User: The target is a polymerase beta nucleotidyltransferase domain-containing protein from Aquificales, possibly just one domain of it: MRLYDFEKKALKRIFEDFDGEIYIFGSRLKNDKKGGDIDIILKPKKKLFLKDILKIQAKYFLLTDTNIDIIQYDENNPFIKEVMKNAKKLDLSSL

The starting binder is a nanobody: QVQLVESGGGLVQPGGSLRLSCAASGFTLSSYDLYWVRQAPGKGPEWLSHMEPGGSGTKYTDSVKGRFTISRDNAKNTLYLQMNSLKPDDTAVYYCVAMEDYYKGKAYWGQGTQVTVSS

Here is the predicted structure of the unmutated complex.
Amino acid sequence: MRLYDFEKKALKRIFEDFDGEIYIFGSRLKNDKKGGDIDIILKPKKKLFLKDILKIQAKYFLLTDTNIDIIQYDENNPFIKEVMKNAKKLDLSSL
Amino acid sequence: QVQLVESGGGLVQPGGSLRLSCAASGFTLSSYDLYWVRQAPGKGPEWLSHMEPGGSGTKYTDSVKGRFTISRDNAKNTLYLQMNSLKPDDTAVYYCVAMEDYYKGKAYWGQGTQVTVSS
């Protein structure tokens, strides 16, 4: 999993009050040199609305000048079920 | 009644320019963090630019630095995005977003304006 220190700090800040599980997937799990935005799946204990996700993305942009991609877990979405097979749970306390 | 209304989109050739406007009513833009965001077909939102309350600090994502400029006219309560050197990859719906300074404060956004860059 490839994360720079400034990204780790930003992830801790944007999710500090989040209640649920956070997963990272996509290019940041691969052995590529440099790549793309951080790809996140959120599995919240209480469902988030689109406005809640947008606020998290705005805060990440404010802190880093870069974008973060966030989708909410949906057990009925075949794409999410496939991605979850290789997604890695993010432990904020270990960052 | 709180509202943000984006306008100024349209069809433009590669290399062209557009100026987007975002008129606010029901609240004062200069009290908020202000953003331009775009969403291309089949993609998630891309946050392009930020302006601090008071207007002194601005930030841009790398893909638009040097081509796009965020600005605000407080007397008209309107945010702008000047877009120069437009590319086909800039084709998207563009939204303005106003967000309170506080983490759990309110956020406002409009219905967006379409920008299409094509020959």

Where does it sit?

Model: It lies against a helical stretch of the target, where Leu54, Ala58, Phe61 and Leu62 form a hydrophobic patch bordered by Lys51, Lys55, Lys59 and the loop residues Asp65 and Asn67. Numbering is sequential along each chain, with no antibody scheme.

Binder Tyr35 in CDR1, His50 in CDR2 and framework Trp47 cover the patch, while framework Trp109 meets target Lys51 and Leu54. The binder's own Lys59 pairs with target Asp65, and CDR3 lies around target Lys55. All structures and outcomes here are computed, and none is confirmed by experiment.

User: What does p.Lys59Asn in the binder's CDR2 do?

Model: It brings a large predicted loss, so the starting design remains the baseline, the best so far. The lysine forms a salt bridge with target Asp65 and a hydrogen bond to the backbone of target Leu62. The asparagine variant cannot be placed reliably, plausibly because a short, neutral side chain lacks the reach and charge for those links.

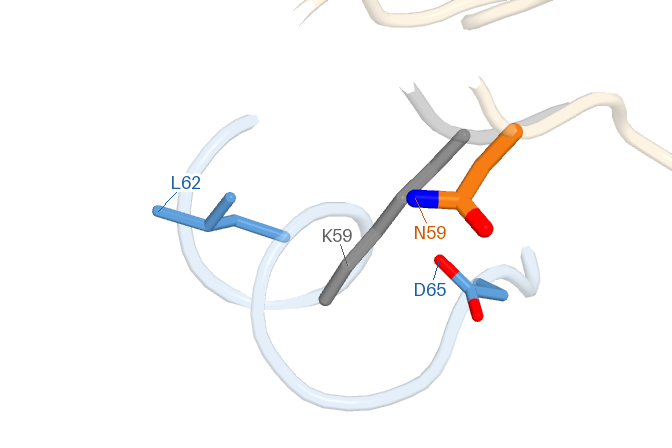
The p.Lys59Asn change, with the old side chain gray, the new one orange, and target Leu62 and Asp65 blue. These views use one predicted model apiece and draw its polar contacts as dashes; the discussion ignores those that don't recur across predictions.

User: What about p.Lys104Asp with p.Ala107Leu, both in CDR3?

Model: This is a better predicted binder, and both changes enter the baseline. Leu107 rests against target Lys55, which alanine only grazes. Asp104 brushes that same residue, whereas Lys104 has no stable partner. Binder Tyr103 gains a hydrogen bond to target Glu16 but stops packing against target Lys59, and binder Trp109 loses target Lys51. Added nonpolar contact and reduced charge repulsion could each help; the trial does not separate them.

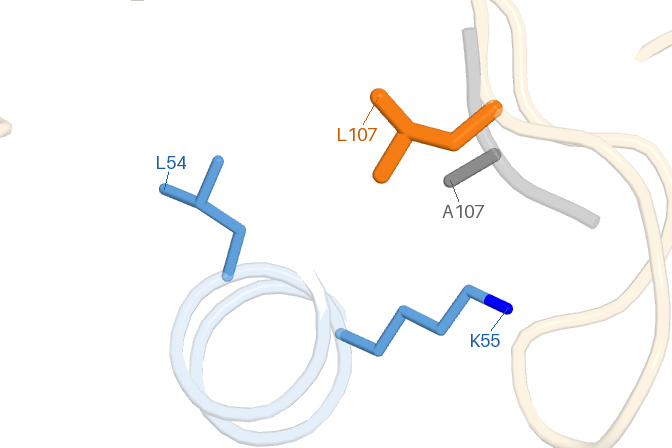
The p.Ala107Leu change beside target Leu54 and Lys55.

User: How does p.Met99Ile in CDR3 fare?

Model: It ranks better and is carried forward. Methionine lies against target Lys55 and Ala58, while isoleucine only skims Ala58. Binder Leu107 now reaches target Leu54, and binder Lys59 trades its hydrogen bond to target Leu62 for packing, though some contacts elsewhere disappear. The compact, branched side chain may help by letting its neighbours settle differently.

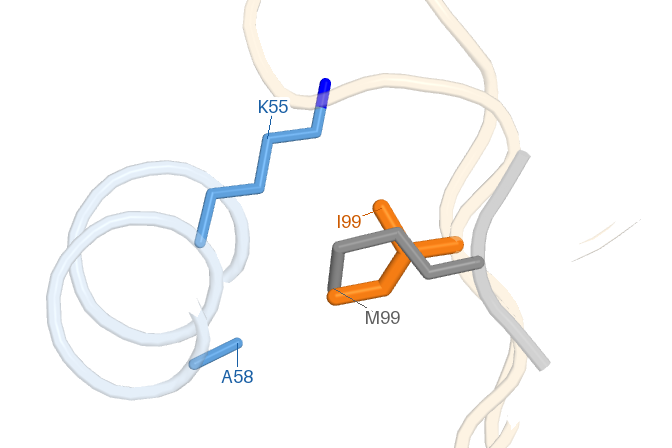
The p.Met99Ile change with target Lys55 and Ala58.

User: And p.Tyr103Asp, further along that loop?

Model: The ranking is essentially unchanged, and the baseline stays. In this baseline, the tyrosine only brushes target Asp17, Lys55 and Lys59; aspartate brushes Lys55 alone. The ring appears to contribute little.

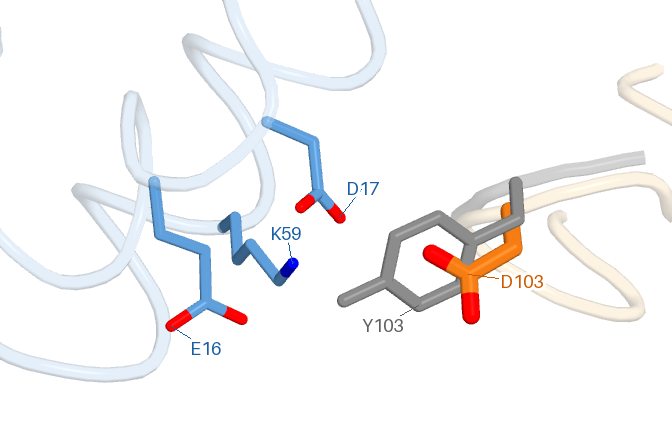
The p.Tyr103Asp change with target Glu16, Asp17 and Lys59.

User: What happens with p.Lys59Arg and p.Leu107Gln together?

Model: They make a much poorer predicted binder and are dropped. Arg59 keeps the salt bridge to target Asp65 but loses packing against Leu62. Gln107 keeps target Lys55 but loses Leu54. Binder Tyr35 and Trp47 also give up packing against target Ala58 and Asn67, respectively. A polar amide may suit Leu54 poorly, although either change could be responsible.

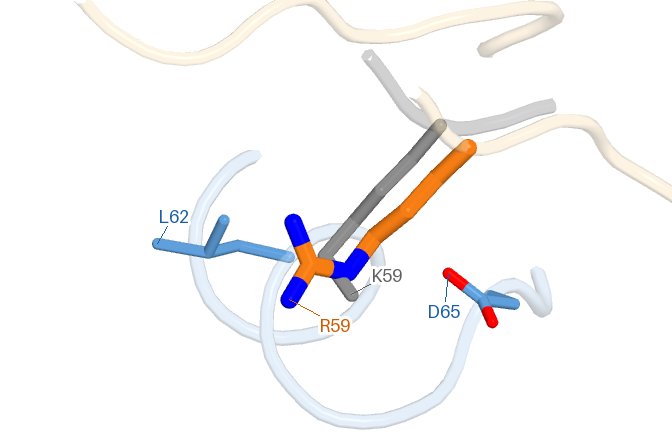
The p.Lys59Arg change beside target Leu62 and Asp65.

User: What does p.Asp101Glu in CDR3 give?

Model: It ranks about level with the baseline and is not adopted. Aspartate has a glancing contact with target Lys55, and glutamate has no lasting one. Binder Tyr102 also loses its packing against target Leu62, without evident cost. The longer acid seems tolerated but offers nothing new.

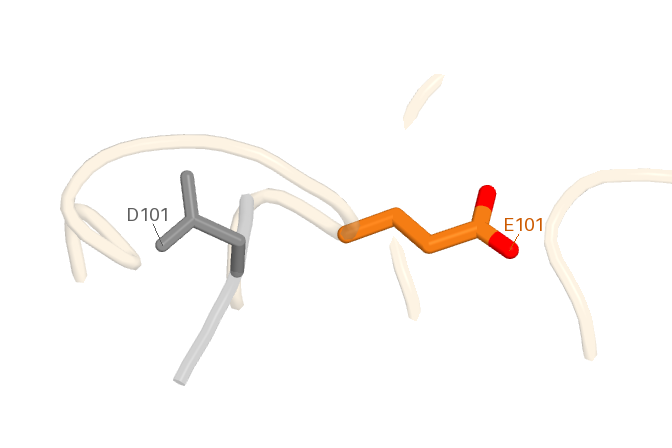
The p.Asp101Glu change, with no target residue near enough to draw.

User: How about p.Tyr103Gln with p.Gly105Lys, also in CDR3?

Model: That pair is a predicted loss, so neither is kept. Gln103 gives up the tyrosine's faint contacts. Lys105 preserves glycine's backbone hydrogen bond to target Lys55 and adds packing there. Since position 103 tolerates aspartate, suspicion falls on Lys105, which puts a positive charge beside another and removes glycine's backbone freedom.

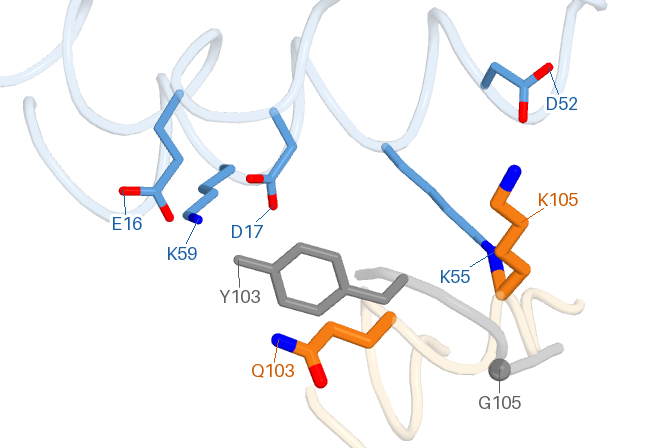
The p.Tyr103Gln and p.Gly105Lys changes with target Glu16, Asp17, Asp52, Lys55 and Lys59.

User: And p.Ile99Arg with p.Gly105Tyr?

Model: The design ranks far worse, leaving the baseline in place. Ile99 sits lightly by target Ala58 and Gly105 bonds to target Lys55, but the variant's placement is too uncertain to assign new contacts. Crowding from either larger residue, or arginine's charge near the target's lysines, could be the cause.

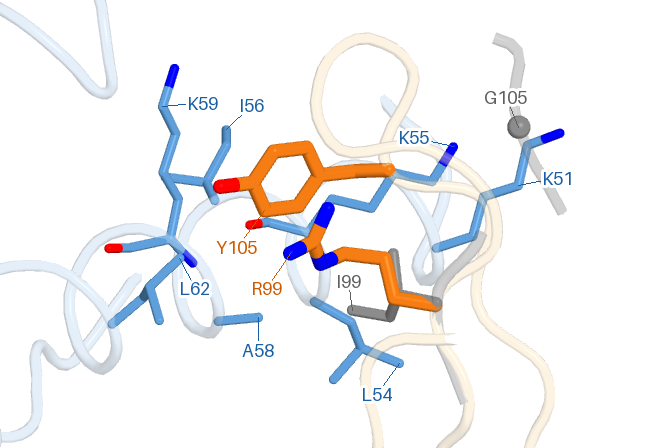
The p.Ile99Arg and p.Gly105Tyr variant laid onto the earlier design's pose, with target residues including Leu54, Lys55, Ala58 and Lys59.

User: What about p.Tyr103Phe with p.Gly105Ser?

Model: The predicted loss is large, and both are discarded. Phe103, like tyrosine, makes only marginal contacts, here with target Arg13 and Lys59. Ser105 merely grazes target Lys55, without the backbone hydrogen bond. This suggests the loop needs glycine's flexibility, though the serine is not tested alone.

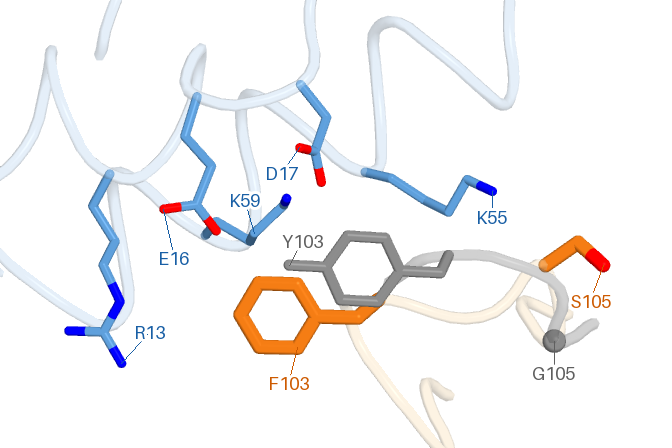
The p.Tyr103Phe and p.Gly105Ser changes with target Arg13, Glu16, Asp17, Lys55 and Lys59.

User: How do p.Asp101Glu and p.Tyr103Asn do together?

Model: There is no clear predicted gain or loss, so the baseline holds. Both positions go from faint target contacts to no persistent ones. Binder Tyr35 picks up target Leu62 as binder Tyr102 lets it go. The result fits a peripheral role for both changed side chains.

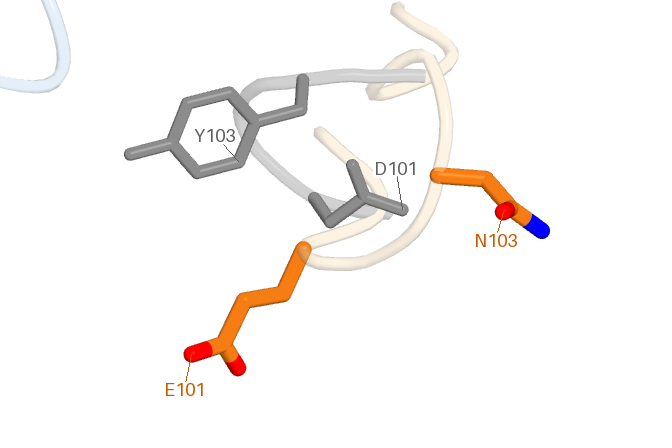
The p.Asp101Glu and p.Tyr103Asn changes, with the old binder laid onto the new pose and no target residue near enough to draw.

User: What follows from p.Tyr35Ala in CDR1 with p.Leu107Tyr?

Model: A far poorer predicted binder results, and it is set aside. No dependable arrangement of the complex emerges. Alanine removes the ring covering target Ala58 and Phe61, while tyrosine puts a bulkier group where leucine meets target Leu54 and Lys55. A cavity, crowding or both could explain it.

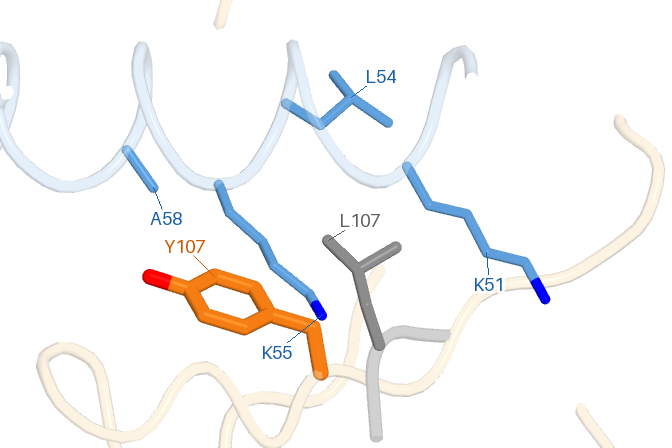
The p.Leu107Tyr change with target Lys51, Leu54, Lys55 and Ala58.

User: And p.Tyr102Val alone, in CDR3?

Model: It ranks much worse, so tyrosine stays. The ring lies against target Leu62, whereas valine meets target Lys59 instead. Binder Lys59 also stops packing against Leu62, and binder Trp47 against target Asn67. Other trials lose the Tyr102 contact harmlessly, so the ring may also support the loop's shape.

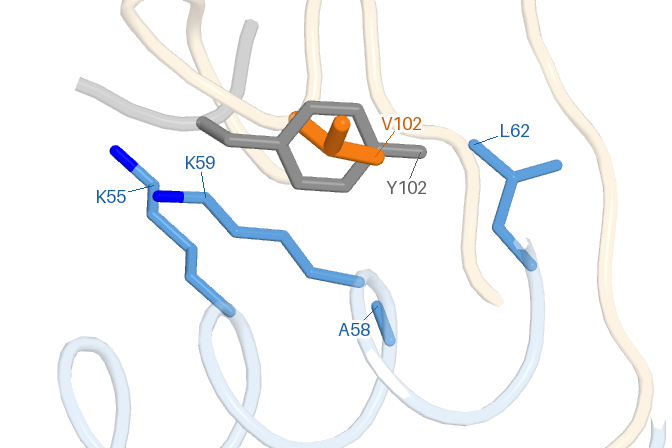
The p.Tyr102Val change with target Lys55, Ala58, Lys59 and Leu62.

User: What about p.Ile99Leu with p.Asp101Lys?

Model: Together they cause a large predicted loss and are not retained. Leu99 leans on target Lys55 instead of skimming Ala58, and Lys101 loses aspartate's light touch on Lys55. Reversing a charge near a lysine-rich surface is a plausible penalty, but leucine's different branching could matter too.

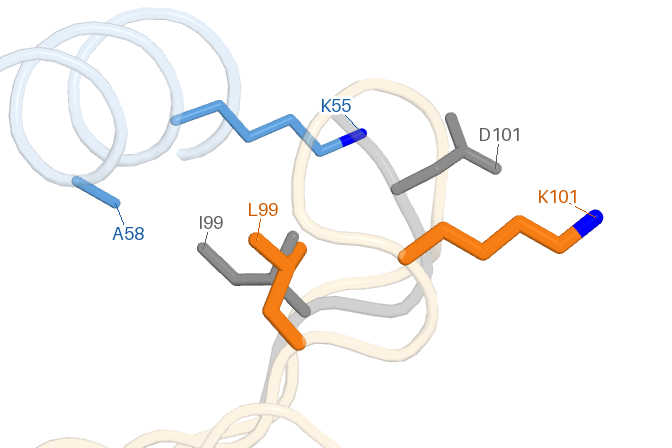
The p.Ile99Leu and p.Asp101Lys changes with target Lys55 and Ala58.

User: How does p.Leu107Phe fare by itself?

Model: It is a much poorer predicted binder, so leucine remains. Phenylalanine keeps the contacts with target Leu54 and Lys55 and even adds Lys51, so its own contacts do not explain the loss. Binder Lys59 and Tyr102 shift their contacts too, hinting that the rigid ring alters how the nanobody sits.

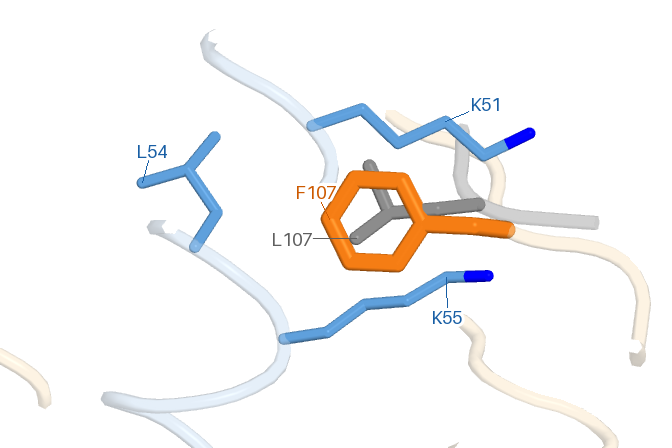
The p.Leu107Phe change beside target Lys51, Leu54 and Lys55.

User: And p.Tyr35Arg with p.Asp101Gln?

Model: This pair ranks far below the baseline, which stands. The variant has no trustworthy placement on the target. Arginine replaces the ring over target Ala58 and Phe61 with a charge that is costly to bury, while glutamine removes an acid near target Lys55. The first seems more disruptive, but that is an inference.

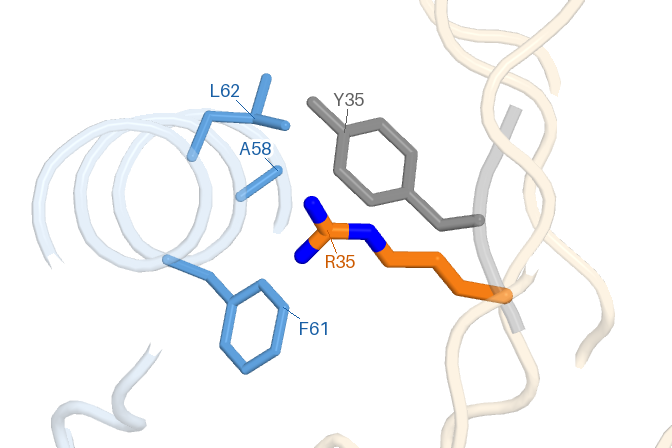
The p.Tyr35Arg change with target Ala58, Phe61 and Leu62.

User: What do p.Tyr102Ile and p.Leu107Ala give?

Model: They give a steep predicted loss, and neither goes forward. Ile102 retains contact with target Leu62 and adds target Lys59, but Ala107 loses target Leu54 and scarcely reaches Lys55. Both the missing ring and the reduced hydrophobic cover may contribute.

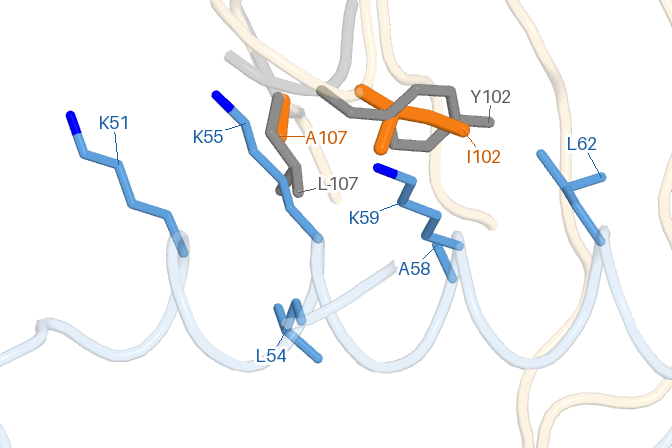
The p.Tyr102Ile and p.Leu107Ala changes with target residues including Leu54, Lys55, Lys59 and Leu62.

User: What about p.Pro53Ser with p.Lys59Arg, both in CDR2?

Model: This is a predicted gain, and both join the baseline. Neither proline nor serine at 53 makes steady target contact. Arg59 keeps lysine's salt bridge to target Asp65 and its packing against Leu62, and adds Phe61. Binder Tyr35 also gains target Leu62. Arginine's flat, charged end suits a spot between an aromatic ring and an acid. Its poor showing alongside Gln107 may reflect that glutamine, or arginine may need Ser53 to relax the loop.

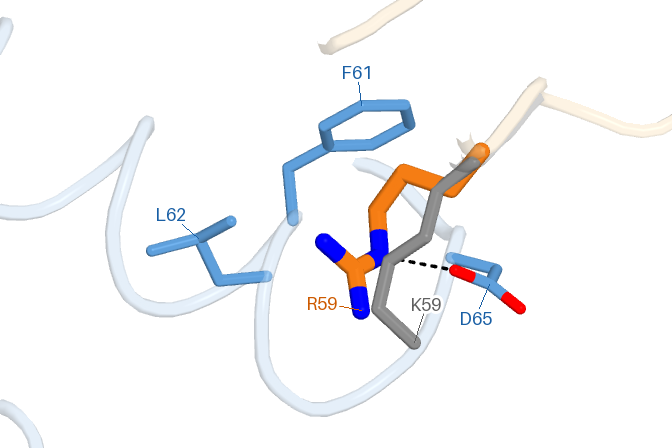
The p.Lys59Arg change with target Phe61, Leu62 and Asp65.

User: Which design ranks best overall?

Model: The one carrying p.Pro53Ser, p.Lys59Arg, p.Met99Ile, p.Lys104Asp and p.Ala107Leu. It is a far better predicted binder than the start, with a confidently modelled interface.

Its sequence is: QVQLVESGGGLVQPGGSLRLSCAASGFTLSSYDLYWVRQAPGKGPEWLSHMESGGSGTRYTDSVKGRFTISRDNAKNTLYLQMNSLKPDDTAVYYCVAIEDYYDGKLYWGQGTQVTVSS

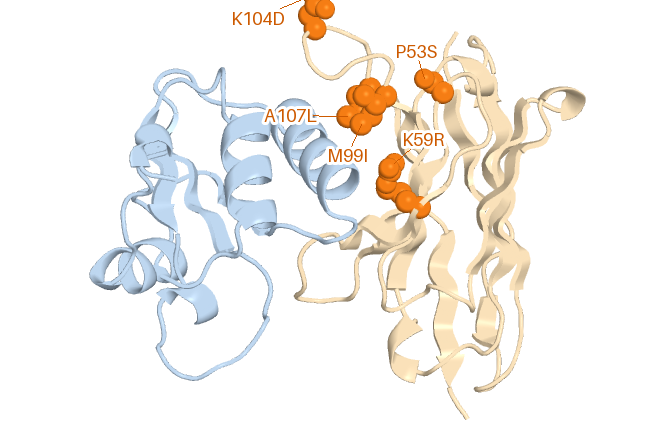
The whole final complex, with the target pale blue, the binder pale orange, and side chains that differ from the start as orange spheres.

User: What does this target want from a binder?

Model: The predictions favor aromatic cover over the target's hydrophobic patch, supplied by binder Tyr35, Trp47, His50 and Tyr102, with Trp109 against target Leu50. Of these, only Tyr102 is tested alone, and the tryptophans and histidine are never varied. At binder position 59, they favor a long, positive side chain reaching target Asp65, with arginine ranking best alongside Ser53.

Around target Leu54 and Lys55, they favor a medium aliphatic residue at binder 107, isoleucine at 99, and glycine at 105. Binder Gly105 and Asp101 both make backbone hydrogen bonds to Lys55 in the final design. Acids at binder 101 and 104 appear to suit this positive edge, while 103 tolerates aspartate or asparagine.

The predictions argue against asparagine at binder 59, valine at 102 and a ring at 107, even when it adds contact. Less certainly, because the evidence comes from paired changes, they discourage removing the ring at 35, replacing Gly105, making 107 small or polar, and adding positive charge to CDR3 near the target's lysines.